Q: The target is the bleomycin resistance protein from Xanthomonadaceae: MAHIQFHSVSPFLATEDLPTTLAFYLDKLGFALAWEWGEPTELAAVCRDEVELTLASRADAKPGGISRLYLHIDGIDSYHAQLQSAGVGITVAIADRPYGMRDFSVTDPAGNVLCFGQALPQPMSAAEAV

The starting nanobody, numbered sequentially along its chain like the target, is: EVQLVESGGGLVQPGGSLTLSCAASGFPVEDWIVAWYRQAPGKKRELVAGIDSGGRTGYMDSVKGRFTISRDNAKNSVYLQMNSLRAEDTAVYYCAANEISSPFYIFDMDYWGQGTLVTVSS

Backbone model:
């Protein structure tokens, strides 16, 4: 059987107001512009470290629902403070969760939800705890 | 058989210009998405510029305004005009294509050329 390897994921997030949504990612969330497609721009990719997201303004891509992303990061408390300083509304407050993550959520101008999370120190495995 | 053959690479001084060509065979360039990628040593391959069947173009941010992608359907070729070249533009440049003409496929193109080296150095 041939080896199956996954390389990356590049989510597409729809918006009816691409200029406003793009500015939020660049100016408030600390992403950088990677590339744009179309004149006027119909798609724009934003990136930070290993993460790339694509924002799409196509009318026929009107979402059947709002997208929700979970981004695994380091430095969760630093980033949370950075976003608060930039005036970003935190839509789910930062907290340690029962599922082993410290996370919080924001909502972009299009209504997409971004959850940023960092793993807590791992508890002992069930084998080790016995 | 689908083939893409790049040409036009070379040594050029900073601020100079160079035109890359991608000659395609086995498919009509106007019906596919065709794009240029580059890879510098030790770096990930990255999209530089692309053109889809609808004629929409896309560019990486650092080359927008300096590079222009174009298509000549009669010669079944795609070109990358590179102006105001910088040392960081030094890379092997690849032409790539996908039959499904959508920017969604710029991350996993089906067909690739062998590459042409561009060196920007004084």
């Amino acid at each position: 059987m041939a080896h199956i390897q996954f390389h990356s994921v590049s989510p597409f997030l729809a918006t009816e107001d691409l200029p406003t949504t793009l500015a939020f990612y660049l100016d408030k969330l600390g992403f950088a512009l990677a590339w744009e497609w179309g004149e006027p721009t119909e798609l724009a990719a934003v990136c930070r470290d290993e993460v790339e997201l694509t924002l799409a303004s196509r009318a026929d891509a009107k979402p059947g629902g709002i997208s929700r992303l979970y981004l695994h990061i380091d430095g969760i408390d630093s980033y949370h403070a950075q976003l608060q300083s930039a005036g970003v509304g935190i839509t789910v407050a930062i907290a340690d969760r029962p599922y082993g993550m410290r996370d919080f959520s924001v909502t972009d101008p299009a209504g997409n939800v971004l959850c940023f999370g960092q793993a807590l120190p791992q508890p002992m495995s069930a084998a080790e705890a016995v | 058989e689908v083939q893409l053959v790049e040409s036009g690479g070379g040594l050029v001084q900073p601020g100079g210009s160079l035109t890359l060509s991608c000659a395609a065979s086995g498919f009509p360039v106007e019906d596919w998405i065709v794009a240029w990628y580059r890879q510098a040593p030790g770096k990930k391959r990255e999209l530089v510029a692309g053109i889809d069947s609808g004629g929409r173009t896309g560019y990486m941010d650092s080359v927008k305004g300096r590079f222009t992608i174009s298509r000549d359907n009669a010669k079944n070729s795609v070109y990358l005009q590179m102006n105001s070249l910088r040392a960081e533009d030094t890379a092997v440049y690849y032409c790539a294509a996908n039959e499904i003409s959508s920017p969604f496929y710029i991350f996993d193109m089906d067909y690739w050329g062998q590459g042409t080296l561009v060196t920007v150095s004084s």

A: All the structures and binding effects discussed here are predicted rather than measured.

Q: True or false: I33L+F104A+F107H makes the nanobody a weaker binder.

A: False, it is predicted to bind more strongly and becomes the best design so far. In CDR3, F107 rests against target S10 and E52, whereas H107 hydrogen-bonds to E52, plausibly a better match for a carboxylate. The smaller A104 still touches target F12, and L33 in CDR1 keeps the contact with target W37. No one substitution can be given the credit.

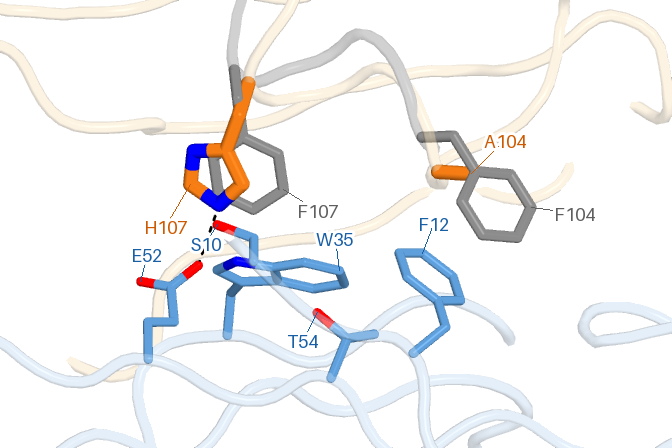
F107H and F104A near target S10, F12 and E52, with old side chains gray, new ones orange and target residues blue. Dashes in these pictures mark polar contacts in a single prediction; only those that persist from model to model count as bonds in the text.

Q: Is the I51Y+D52L+H107L variant a stronger binder than the best design so far?

A: No, it is predicted to be far weaker, with no reliable placement on the target. Leucine side chains cannot make the hydrogen bonds that binder D52 and H107 form with target W37 and E52. Tyrosine also adds bulk in CDR2, where I51 only grazes target W37. Any of these could be responsible.

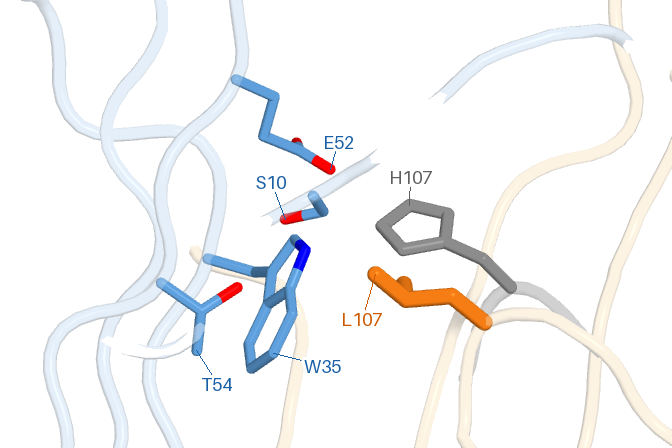
H107L beside target S10, W35 and E52.

Q: Give me a call on G50P+A104K: keep, cut, or indifferent?

A: Cut; predicted binding worsens sharply, and no trustworthy complex emerges. G50 in CDR2 lies at the edge of target W37, where proline might distort the binder's backbone. Lysine at binder position 104 would bring a charge to a nonpolar contact with target F12.

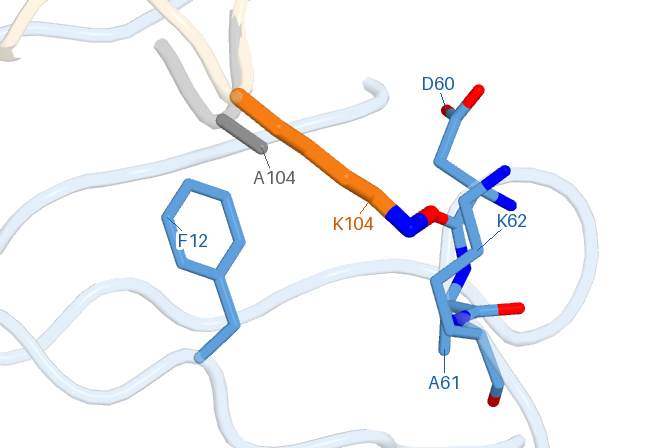
A104K near target F12, D60, A61 and K62.

Q: Does R56S+S102D represent an improvement in binding?

A: Yes, a predicted improvement, and both substitutions carry forward. In CDR2, R56 gives up salt bridges with target E42 and D60, while S56 makes a backbone hydrogen bond with target W37. Target R58 now forms a salt bridge with binder D52 and packs against binder P103, so removing the binder's arginine may make room for the target's. D102 in CDR3 only brushes target D60 and A61.

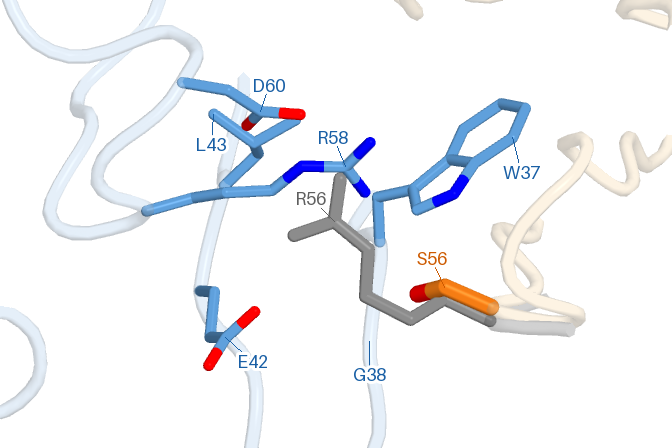
R56S among target W37, E42, R58 and D60.

Q: Is the G50Y+I106M variant a stronger binder?

A: No, it is modelled as much weaker, without a dependable binding position. I106 in CDR3 lies against target W35 and W37, and flexible methionine may fit those rings less well. Alternatively, there may be no space for tyrosine at binder G50.

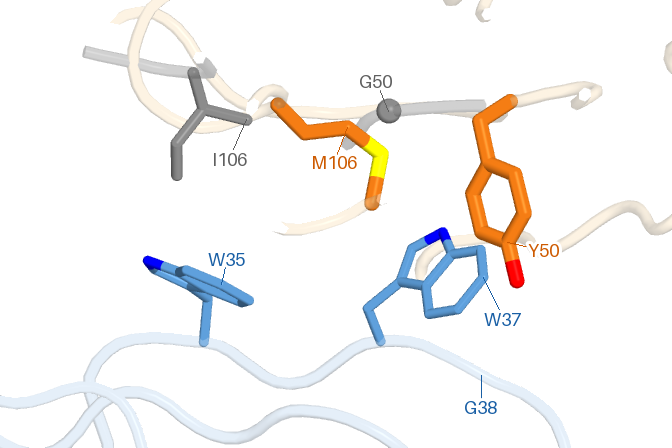
I106M and G50Y beside target W35, W37 and G38.

Q: If the binder carried Y59H+I106F+H107T, would its binding get stronger?

A: No, it is expected to weaken instead. Binder H59 keeps the CDR2 backbone hydrogen bond with target E36, and F106 still meets both target tryptophans. The clearest loss is at binder position 107, where the shorter threonine seems unable to reach target E52.

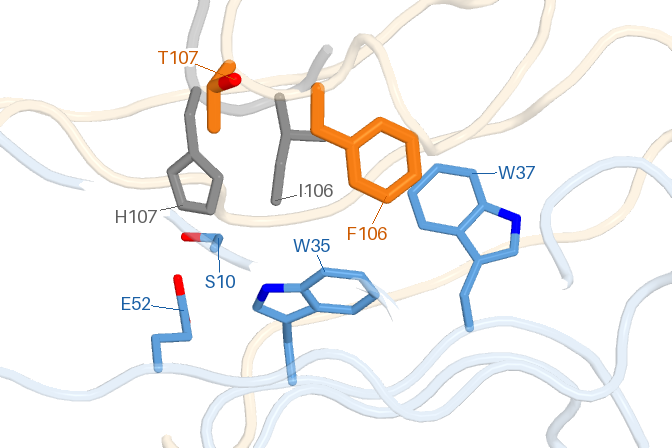
I106F and H107T near target W35, W37 and E52.

Q: True or false: Y59E+I106F makes the nanobody a weaker binder.

A: True, far weaker by prediction. Binder E59 keeps the backbone bond to target E36, but puts an acid near an acid. F106 now touches target W35 without W37, binder S56 and H107 lose their hydrogen bonds, and binder D102 sits close to the like-charged target D60. Repulsion may be shifting the interface, although I106F appears in both of these weaker variants.

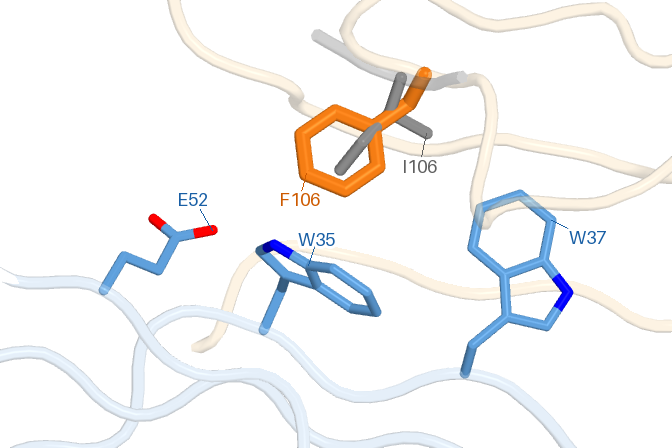
I106F beside target W35, W37 and E52.

Q: Is D52Q+S101E stronger than the best design so far?

A: No, its computed binding is weaker. Binder Q52 preserves the hydrogen bond to target W37 but, being neutral, loses the salt bridge with target R58, which also parts from binder P103. In CDR3, S101 only skims that arginine, and E101 finds no lasting contact, so the relocated charge does not appear to compensate.

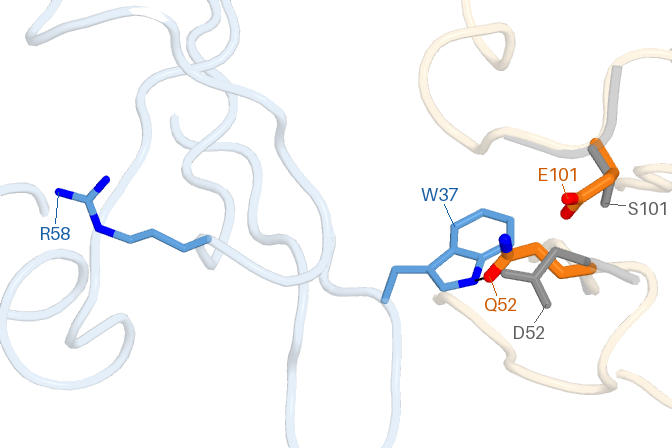
D52Q and S101E near target W37 and R58.

Q: What is the call on S56M+P103Q: keep, cut, or indifferent?

A: Cut; modelled binding worsens. Binder M56 adds packing against target W37, G38 and E42, yet binder D52 loses both its hydrogen bond and its salt bridge. Q103 keeps proline's contacts with target W37 and L43, but not R58. The extra packing apparently cannot repay those losses.

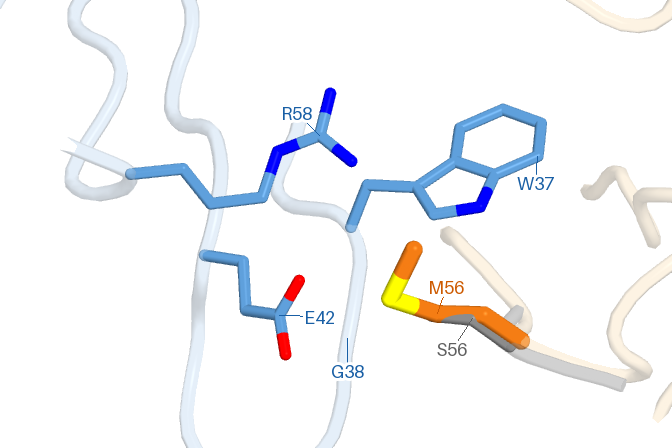
S56M among target W37, G38, E42 and R58.

Q: Does S56R+P103I+A104Y improve binding to the target?

A: No, the prediction is a regression. Binder R56 regains its salt bridges with target E42 and D60, binder D102 gains one with target K62, and I103 and Y104 both touch target F12. However, binder D52 loses target R58, and binder I106 loses target W35. As in the fourth round, pairing with R58 seems worth more than the bridges R56 offers.

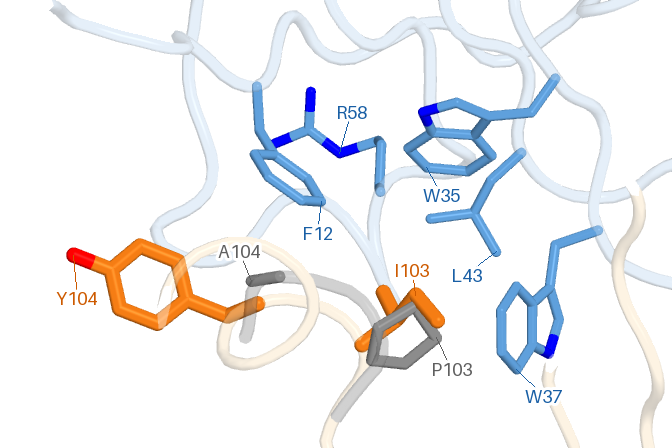
P103I and A104Y near target F12, W37, L43 and R58.

Q: Is the D52W+G58M variant a stronger binder?

A: No, it is predicted to be much weaker and cannot be placed with confidence. Tryptophan removes the binder charge that pairs with target R58. Methionine adds a long side chain where G58 in CDR2 lightly touches target E36 and W37, so crowding is also possible.

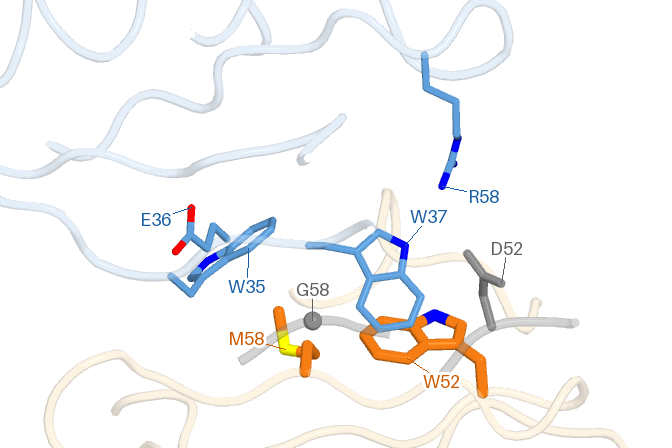
G58M and D52W beside target E36, W37 and R58.

Q: If the binder carried G50R+S101A, would it bind more strongly?

A: No, predicted binding falls steeply, leaving no credible complex. Binder S101 has little contact with target R58 to lose, which casts suspicion on the arginine beside target W37. Proline, tyrosine and arginine at binder position 50 all accompany large losses, though none appears alone.

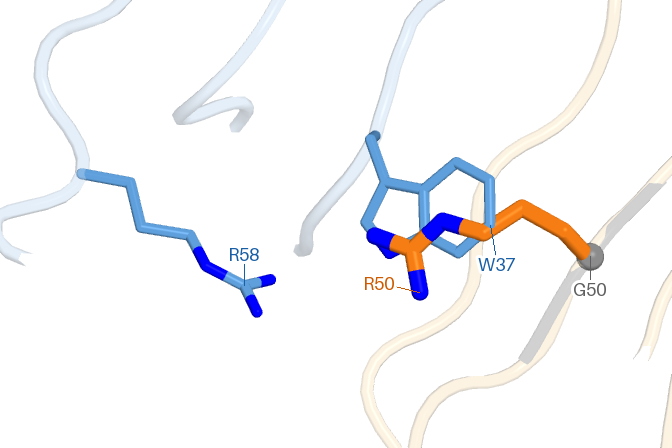
G50R laid onto the earlier design's pose, near target W37 and R58.

Q: True or false: G58D+D102G weakens binding.

A: True, and the predicted loss is large, with the binding position uncertain. Aspartate at binder position 58 would add bulk and negative charge near target E36. Glycine at 102 gives up only faint contacts with target D60 and A61, but might loosen CDR3.

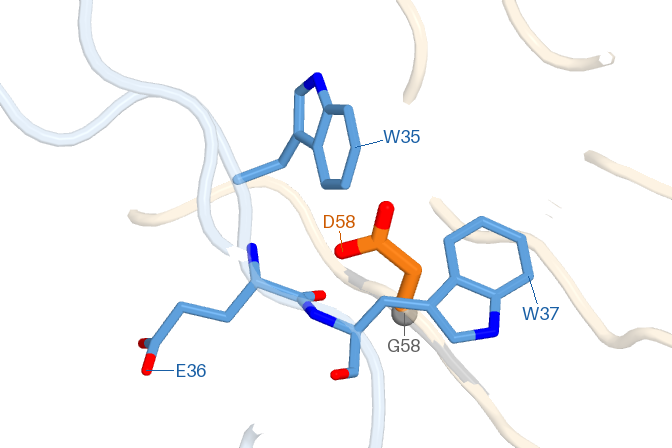
G58D laid onto the earlier design's pose, beside target W35, E36 and W37.

Q: Is the D52M+S56L variant stronger than the best design so far?

A: No, it is computed to be far weaker. Binder M52 lies against target W37, and L56 against target G38 and E42. The hydrogen bonds from both positions to W37 disappear, as do the salt bridge and the binder P103 contact with target R58. Nonpolar packing seems a poor replacement at this polar patch.

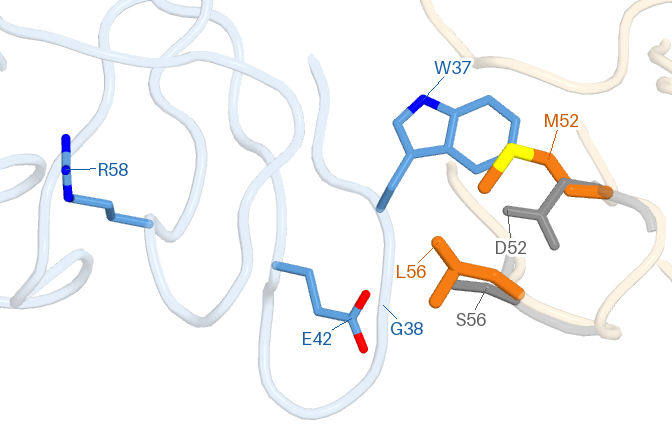
S56L and D52M among target W37, G38, E42 and R58.

Q: Give me a call on S56L+G58I+Y59H: keep, cut, or indifferent?

A: Cut; expected binding drops greatly, and no convincing arrangement remains. This stretch of CDR2 normally pairs its backbone with target E36 and G38. Branched isoleucine in place of binder G58 could obstruct that approach, consistent with the other replacements there, but its effect is not isolated.

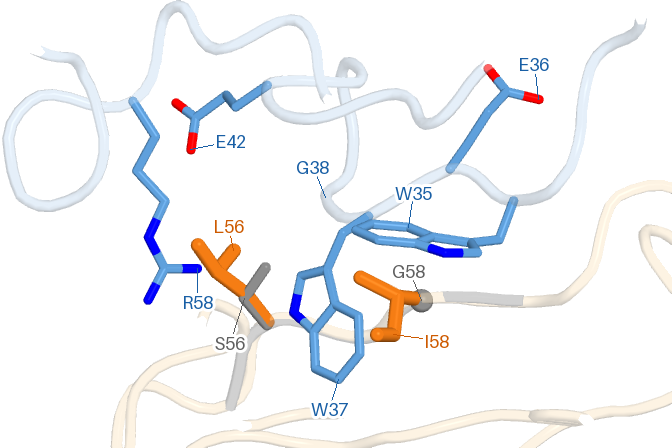
S56L and G58I laid onto the earlier design's pose, near target E36, W37, G38 and E42.

Q: Does Y59I+D102S represent an improvement in binding?

A: Yes, predicted binding improves, and both substitutions are kept. Binder I59 retains the backbone bond with target E36. Where D102 hardly meets target D60, the restored serine hydrogen-bonds to its backbone and side chain, plausibly because a hydroxyl suits an acidic neighbour. Binder A104 shifts from target F12 to A61, H107 trades its bond with target E52 for packing against S10, and S56 loses its bond with target W37.

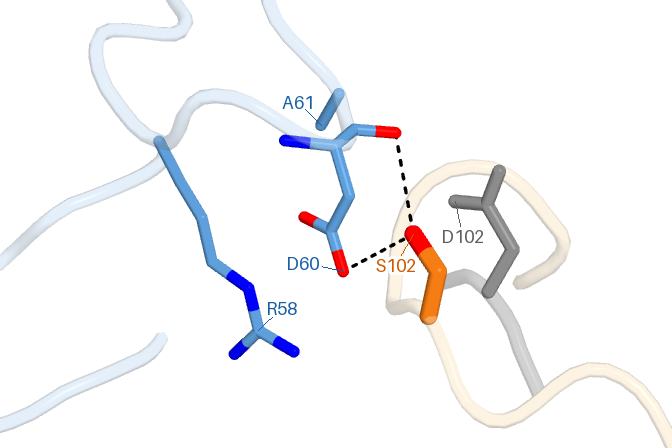
D102S beside target R58, D60 and A61.

Q: Which design ranks highest overall?

A: That last variant, which differs from the start by I33L+R56S+Y59I+F104A+F107H. It is predicted to bind far better than the start, with a confidently modelled interface: EVQLVESGGGLVQPGGSLTLSCAASGFPVEDWLVAWYRQAPGKKRELVAGIDSGGSTGIMDSVKGRFTISRDNAKNSVYLQMNSLRAEDTAVYYCAANEISSPAYIHDMDYWGQGTLVTVSS

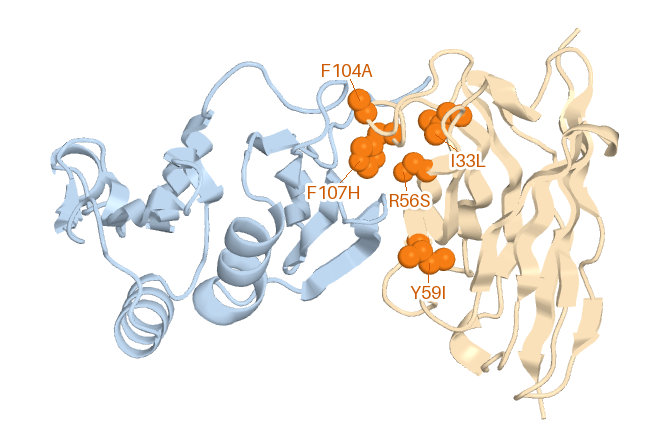
The whole final complex, with the target pale blue, the binder pale orange and side chains that differ from the start as orange spheres.

Q: What does this target want from a binder?

A: The predictions favor nonpolar side chains around target W35 and W37: binder L47 and I106 meet both, while binder L33 and P103 meet W37. Backbone hydrogen bonds join binder T57, I59 and D61 to target G38, E36 and A34, and binder K64 adds a salt bridge with target E36.

They also favor aspartate at binder position 52 to engage target W37 and R58, a small serine at 56, and serine at 102 facing target D60. Alanine at 104 and histidine at 107 complete the preferred CDR3 contacts.

They disfavor replacing binder G50 or G58, removing the charge at 52, enlarging 56, or placing an acid at 59 or phenylalanine at 106. Because every round combines substitutions, each of these single-position preferences remains an inference.